The target is rebeccamycin O-methyltransferase from Bacillota, possibly a single domain of it.

Target sequence: MQQASVAELPFEAEQFDVVTAFETVYFWPELAQNFREVYRVLKPGGIFFICNEANGETTKDDKWTQIINGMTIYTDTALKEYLEQAGFCQIQSHKNKKGWLCVTAQKR

Starting minibinder sequence: MKVSREEIERIVREIRRAPPFGLPRSLASEDEETLEEYAALFLFFLKAMGFDPELKRTYFFAN

Here is the predicted structure of the unmutated complex.
């Protein structure tokens, strides 16, 4: 039975100091709700770290979404908006020359 | 602020062991160099924010 999802994590509130997401946010089905769940399970002062090999700004990224069903490649601007809606603060993003995007966000 | 080989190897093991929540992609198929780069970036930013990865409870989502 597949009941685990990022919309309803099997953890109590405020359990983790850090939550990481490596190459996975593309497939999260309800990002606003999913980020609220991450926010819930983080302790005050906790950090959400996202790292994607794609930043949503290249033609390579467009090709990936055409080939892989259910994949959405978010820009740093889009991630920041969703993170802010979920209550995160101090949201920073970093891009590299390979087209990677890392975003950090903090729970007050 | 320093990132050790031991720390990188530990994070790579955590990424490889992360259970997918039914998502279609797994980082288990990525080459070692790519996973080490992920681990190094994570450790670098975490330490820059003042967190000690050995003393902090971390949950890993990885596909």
């Amino acid at each position: 039975m597949q009941q685990a999802s990022v919309a309803e994590l099997p953890f109590e509130a405020e359990q983790f100091d850090v939550v990481t997401a490596f190459e996975t946010v593309y497939f999260w089905p309800e990002l606003a709700q999913n980020f609220r769940e991450v926010y819930r399970v983080l302790k005050p002062g906790g950090i959400f770290f996202i790292c994607n090999e794609a930043n949503g700004e290249t033609t390579k990224d467009d090709k990936w979404t055409q080939i892989i069903n259910g994949m959405t490649i978010y820009t740093d601007t889009a991630l920041k908006e969703y993170l802010e809606q979920a209550g995160f603060c101090q949201i920073q993003s970093h891009k590299n020359k390979k087209g990677w995007l890392c975003v950090t966000a903090q729970k007050r | 602020m320093k990132v050790s080989r031991e720390e990188i190897e530990r994070i790579v093991r955590e990424i490889r062991r992360a259970p997918p929540f039914g998502l279609p992609r797994s980082l288990a198929s990525e080459d070692e160099e790519t996973l080490e780069e992920y681990a190094a970036l994570f450790l670098f930013f975490l330490k820059a924010m003042g967190f000690d990865p050995e003393l902090k409870r971390t949950y890993f989502f990885a596909n």

All structures and binding outcomes here were computed, not measured, and reflect how a structure prediction model judged each variant's interface.

## Trial 1: K56H

The binder was altered by K56H, and its predicted grip on the target stayed about as it was. The original loop lysine lay against target D17, and histidine did the same. Trading a positive side chain for a mostly neutral one cost nothing evident, suggesting that charge mattered little here. The starting sequence remained the working design.

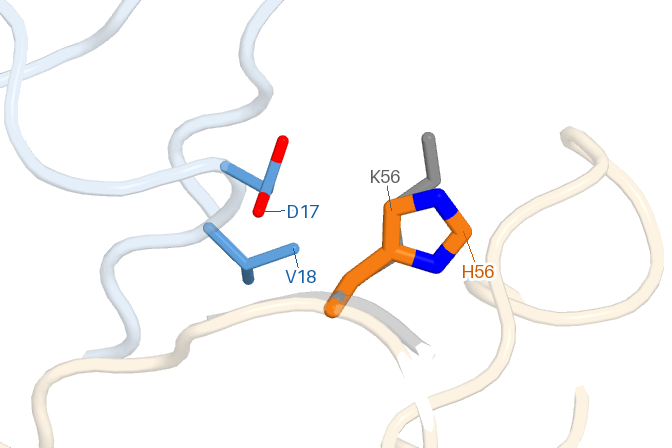
K56H beside target D17 and V18, with the old side chain in gray, the new one in orange and target residues in blue. Here and below, any dashes link polar atoms that lie close in one sampled model; some don't hold up in repeat predictions, and the text doesn't count them.

## Trial 2: L23R

Following L23R, the complex showed essentially unchanged predicted binding. Leucine in this binder loop rested on target F27, and so did arginine, whose long chain and flat charged tip can both lie against an aromatic ring. Nearby, binder F21 shifted from target A4 toward V6 and W28. The change was not kept.

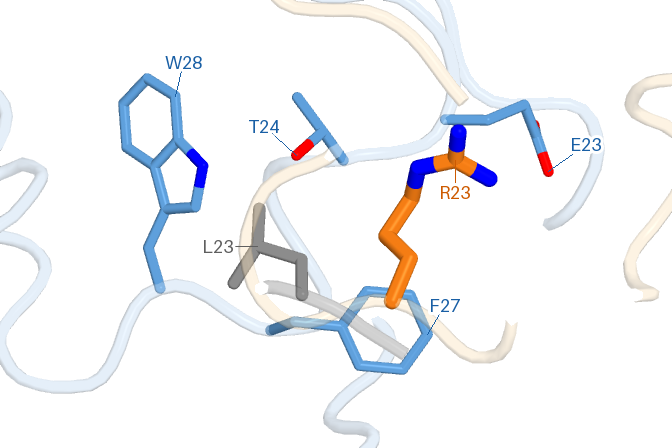
L23R with target E23, T24, F27 and W28.

## Trial 3: L23A

For the L23A variant, predicted binding was on a par with the working design. Even alanine still touched target F27. With leucine, arginine and alanine faring alike, this contact appeared to depend little on side-chain size or charge. Leucine stayed.

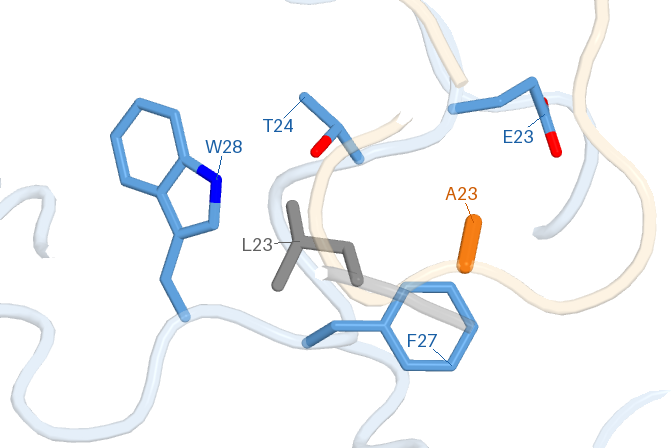
L23A with target E23, T24, F27 and W28.

## Trial 4: F61W

The binder received F61W, which left its modelled hold about the same. F61, just past the binder's strand, sat in a largely hydrophobic pocket formed by target V6, L9, V19, T20, A21 and W28. Tryptophan gave up packing on V19 and T20 but reached T24, and kept the backbone hydrogen bonds to target T20 and F22. The pocket seemed to accept a larger ring without rewarding it, and the change was dropped.

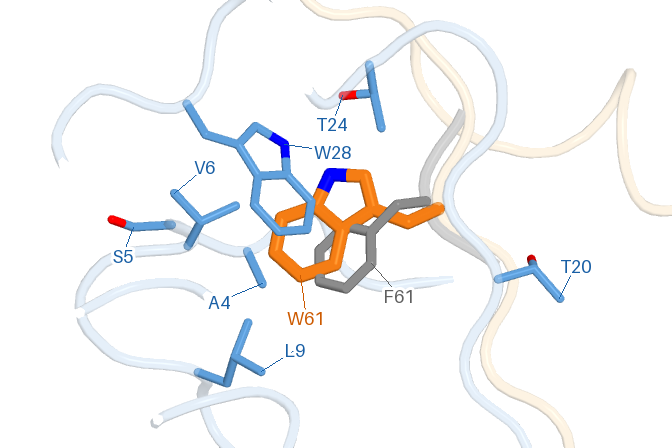
F61W among target residues including V6, L9, T24 and W28.

## Trial 5: F45K and L46N

Following F45K and L46N together, predicted binding was severely impaired, and the model could no longer place the binder reliably. From the binder's second helix, F45 had lain against target F49, H94 and C102, and L46 against target V18. Charged and polar groups are costly to bury, which probably explains the loss, although the blame cannot be divided between the changes. Neither was kept.

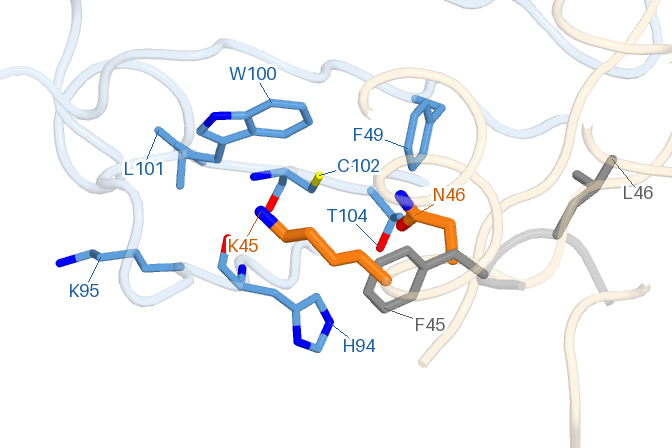
F45K and L46N, overlaid on the earlier design's pose, near target F49, H94, C102 and T104.

## Trial 6: M49R

The M49R variant came out level with the working design in predicted binding. Methionine, further along the same helix, touched target I47 and T104. Arginine kept the I47 contact and hydrogen-bonded to T104 and the backbone of target Q90. This site apparently tolerated a charge on a long chain whose tip could find polar partners, but with no net benefit, methionine stayed.

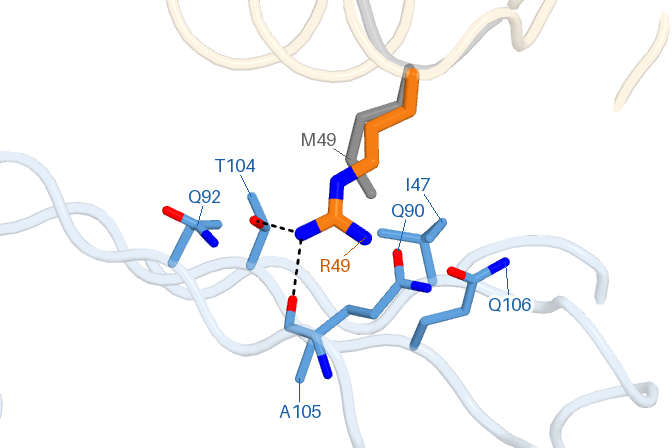
M49R with target residues including I47, Q90 and T104.

## Trial 7: K56V

The binder was altered by K56V, and its predicted grip tightened. Where lysine and histidine had touched only target D17, valine also packed against target V18, while binder F51 lost its own contact with V18. A compact, branched hydrophobic group may cover this spot better, and valine's preference for an extended backbone could help the strand that begins at the next residue. K56V entered the working design.

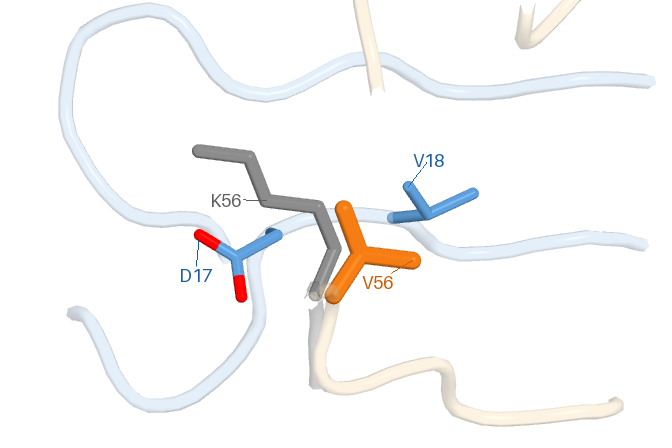
K56V beside target D17 and V18.

## Trial 8: F61I

Following F61I, the complex showed much the same predicted binding. Isoleucine no longer reached target V6 and L9, but kept V19, A21 and W28, added T24 and made a backbone hydrogen bond to target F22. The pocket therefore did not seem to require an aromatic ring. The working design retained phenylalanine.

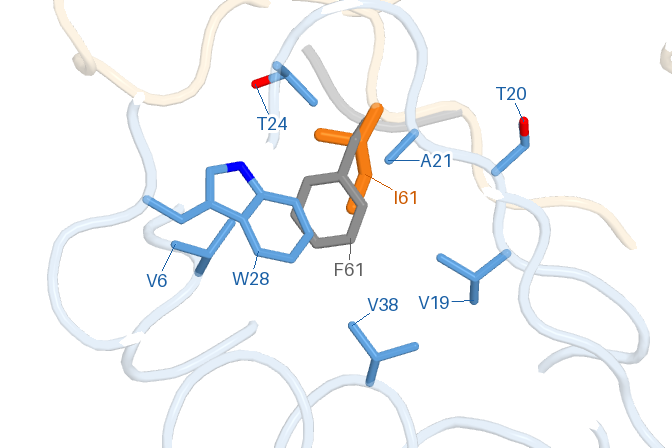
F61I among target residues including V6, V19, A21, T24 and W28.

## Trial 9: E30Q

With E30Q, predicted binding matched that of the working design. This loop glutamate sat near target E23 and E53, where like charges should repel. Glutamine removed the charge but made no lasting contact with the target. The repulsion may have been weak to begin with, as it often is when water screens it, and the change was set aside.

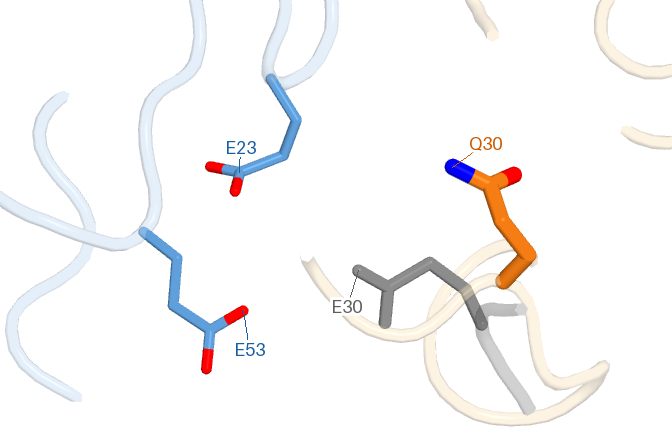
E30Q near target E23 and E53.

## Trial 10: F61R

The binder received F61R, and its predicted hold loosened sharply, leaving no reliable bound arrangement. Phenylalanine had nestled among target V6, L9, V19, A21 and W28, none of which offers a countercharge. Since tryptophan and isoleucine had both been tolerated, the likely problem was burying a charge, more than any difference in shape. The change was discarded.

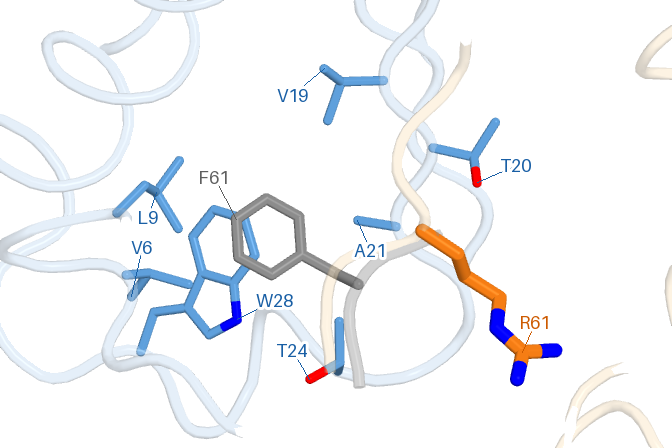
F61R among target residues including V6, L9, V19, A21 and W28.

## Trial 11: T58V and F61W

Following T58V and F61W, the complex showed weaker predicted binding. Valine in the binder's strand touched target V18 just as threonine had. Tryptophan kept phenylalanine's pocket contacts and extended to target T24 and V38, while binder N63 gained contacts with target F22 and E23.

These added contacts do not explain a loss. F61W had been neutral before K56V was adopted, but T58V was not tested alone, so either change or their combination could have been responsible. Neither was kept.

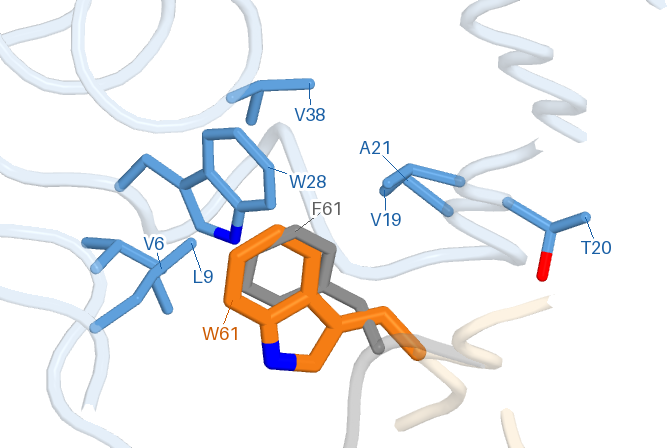
F61W among target residues including V6, L9, V19, W28 and V38.

## Trial 12: P19F, F61I and A62P

For the variant combining P19F, F61I and A62P, the result was a gain in predicted binding over the working design. Neither proline nor phenylalanine at binder loop position 19 made a lasting target contact, and proline at 62 only grazed target T24, as alanine had. Isoleucine packed on target V19 and W28, a smaller footprint than phenylalanine's. Elsewhere, binder F45 reached target T104.

The contacts offer little explanation. F61I alone had been neutral, so the other changes presumably contributed, perhaps by reshaping the loops or stiffening the chain after the strand. All three entered the working design.

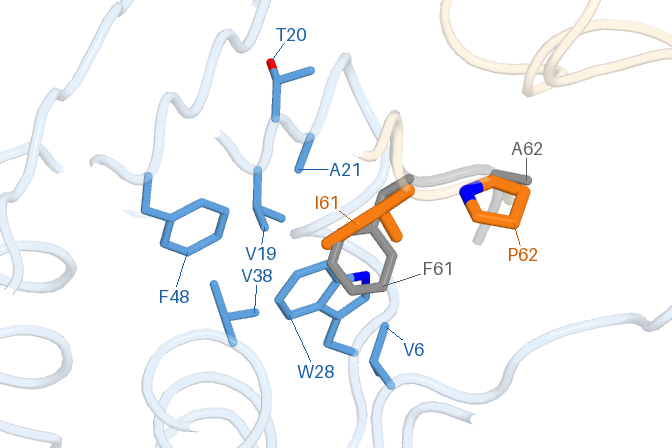
F61I and A62P with target residues including V19, T20, A21 and W28.

## Trial 13: Y38K and F42L

The binder was altered by Y38K and F42L, both in its second helix, and its predicted grip strengthened. Tyrosine had packed on target F22, C51 and W100. Lysine kept F22 and W100 and formed salt bridges with target E23 and E53. At position 42, leucine kept target T20 and F49 and exchanged V18 for F22, which binder F19 now touched as well.

Lysine plausibly suited this site because its hydrocarbon stem could lie against aromatic rings while its tip met the acids. Leucine may have improved the fit alongside it, and their contributions were not separated. Both were carried forward.

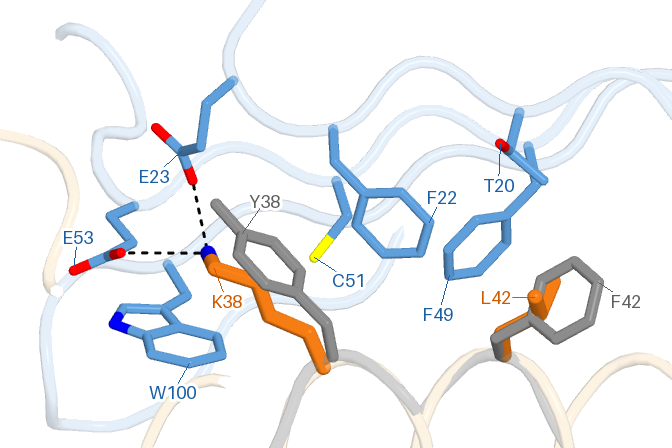
Y38K and F42L with target residues including F22, E23, F49, E53 and W100.

## Trial 14: D31E, M49R and N63Q

Following D31E, M49R and N63Q, predicted binding fell steeply, and no dependable complex emerged. Binder D31 had made no lasting target contact, M49 had packed on target I47 and T104, and the terminal N63 had shared a backbone hydrogen bond with target Q3. M49R had been harmless in an earlier design and the other changes were chemically mild, so this trial alone pointed to no clear cause. None was kept.

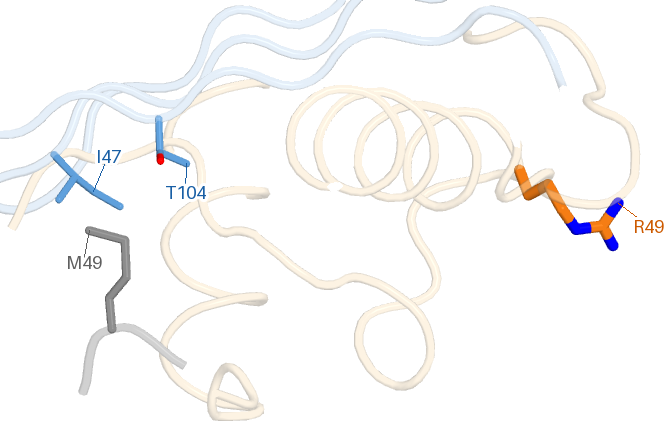
M49R, overlaid on the earlier design's pose, beside target I47 and T104.

## Trial 15: N63Q

For N63Q alone, the result was a large loss of predicted binding relative to the working design. Glutamine, only a methylene longer than asparagine, lost the hydrogen bond to target Q3 and merely brushed target T24. Binder L23 also lost contact with target E23. The tail may have needed a precise fit, though these small differences hardly account for so large an effect. This change could have been enough to explain the previous trial's loss, and asparagine stayed.

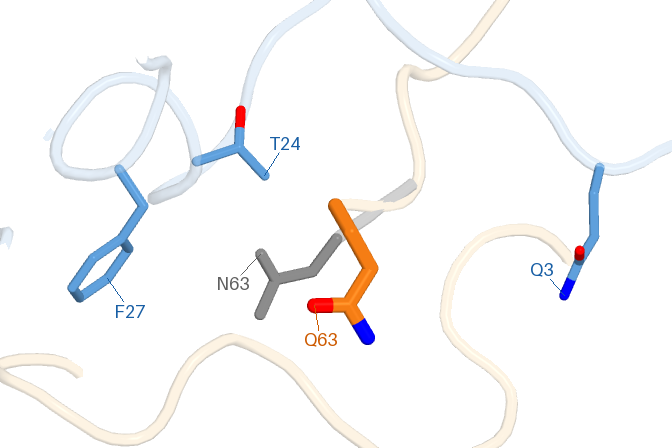
N63Q with target Q3, T24 and F27.

## Trial 16: S26V, R57L and T58V

The binder received S26V, R57L and T58V, and its predicted hold weakened drastically, with no trustworthy placement on the target. Loop residue S26 had no lasting target contact, and T58 had rested on target V18. At the start of the binder's strand, R57 had hydrogen-bonded to target Q15, packed on F16 and paired its backbone with D17 and V18.

Leucine cannot make side-chain hydrogen bonds, so R57L is a reasonable suspect. However, T58V had also appeared in the weaker variant of trial 11, and none of these changes was isolated. All were discarded.

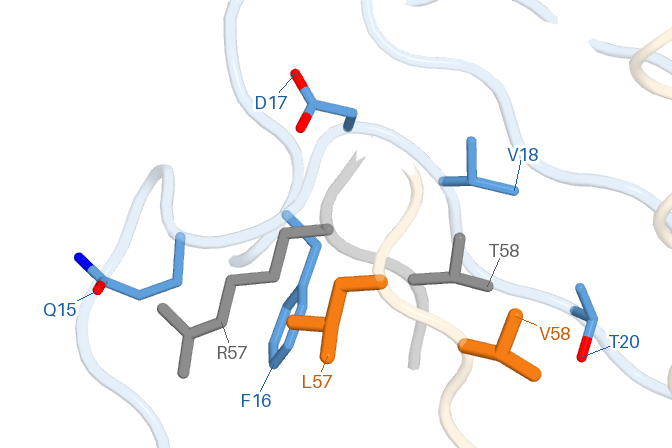
R57L and T58V, overlaid on the earlier design's pose, along target Q15, F16, D17, V18 and T20.

## Trial 17: Y59A

Following Y59A, the complex showed greatly impaired predicted binding. Tyrosine, in the middle of the binder's strand, had covered target F11, F16 and V19. Alanine retained only F16, although the backbone hydrogen bonds to target V18 and T20 survived. Strand pairing alone thus appeared insufficient without a large side chain covering the neighbouring hydrophobic patch. Tyrosine stayed.

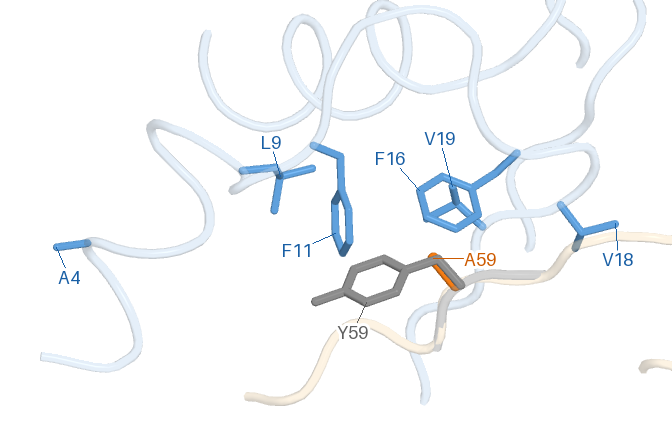
Y59A with target residues including F11, F16, V18 and V19.

## Trial 18: L41R

The L41R variant fell far below the working design in predicted binding, and the model found no convincing way to seat it. Leucine in the second helix had packed against target W100 and C102. Arginine probably forced a long, charged group into a snug nonpolar site, without the polar partners it had found at position 49. The change was not kept.

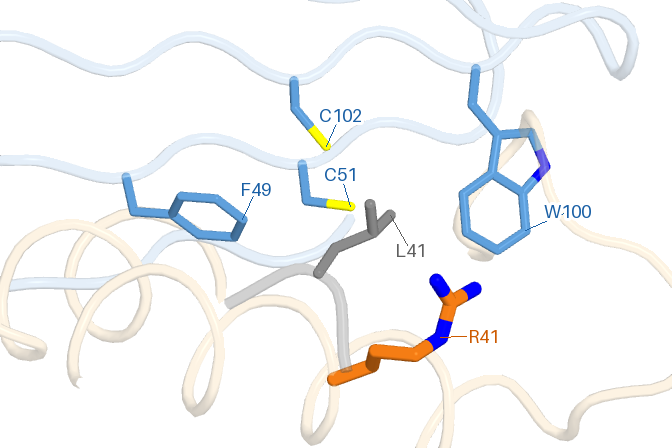
L41R, overlaid on the earlier design's pose, near target F49, C51, W100 and C102.

## The final design and what the target favors

The best design came from trial 13 and carried P19F, Y38K, F42L, K56V, F61I and A62P. Its predicted binding was far better than the starting binder's, and its interface was modelled with confidence.

Final sequence: MKVSREEIERIVREIRRAFPFGLPRSLASEDEETLEEKAALLLFFLKAMGFDPELVRTYFIPN

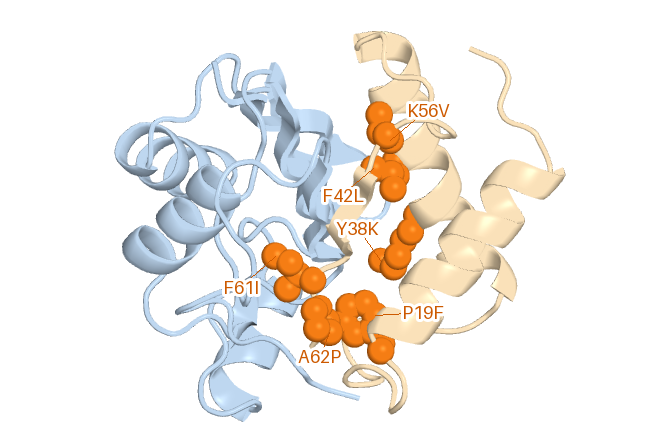
The whole final complex, with the target in pale blue, the binder in pale orange and side chains that differ from the start as orange spheres.

The predictions favor a binder that pairs a strand with target residues D17 to T20 and backs that pairing with hydrophobic side chains. On the binder, this means valine at 56 against target V18, a large residue such as tyrosine at 59 over target F11, F16 and V19, and a nonpolar residue at 61 against target V19 and W28. Arginine at 57 and threonine at 58 are safest retained, though they were only replaced alongside other changes. Asparagine at 63 was strongly preferred to glutamine in the final design.

They also favor a helix that lays hydrophobic residues at binder positions 41, 42, 45 and 46 across the target surface formed by V18, T20, F22, I47, F49 and W100. Charge fits where it has partners, as with binder E37 beside target K98, and binder K38, introduced together with L42, beside target E23 and E53. Binder positions 23, 30 and 49 tolerated the single changes tried. The main things to avoid, on these predictions, are arginine at 41 or 61, polar replacements at 45 and 46 together, and a small side chain at 59.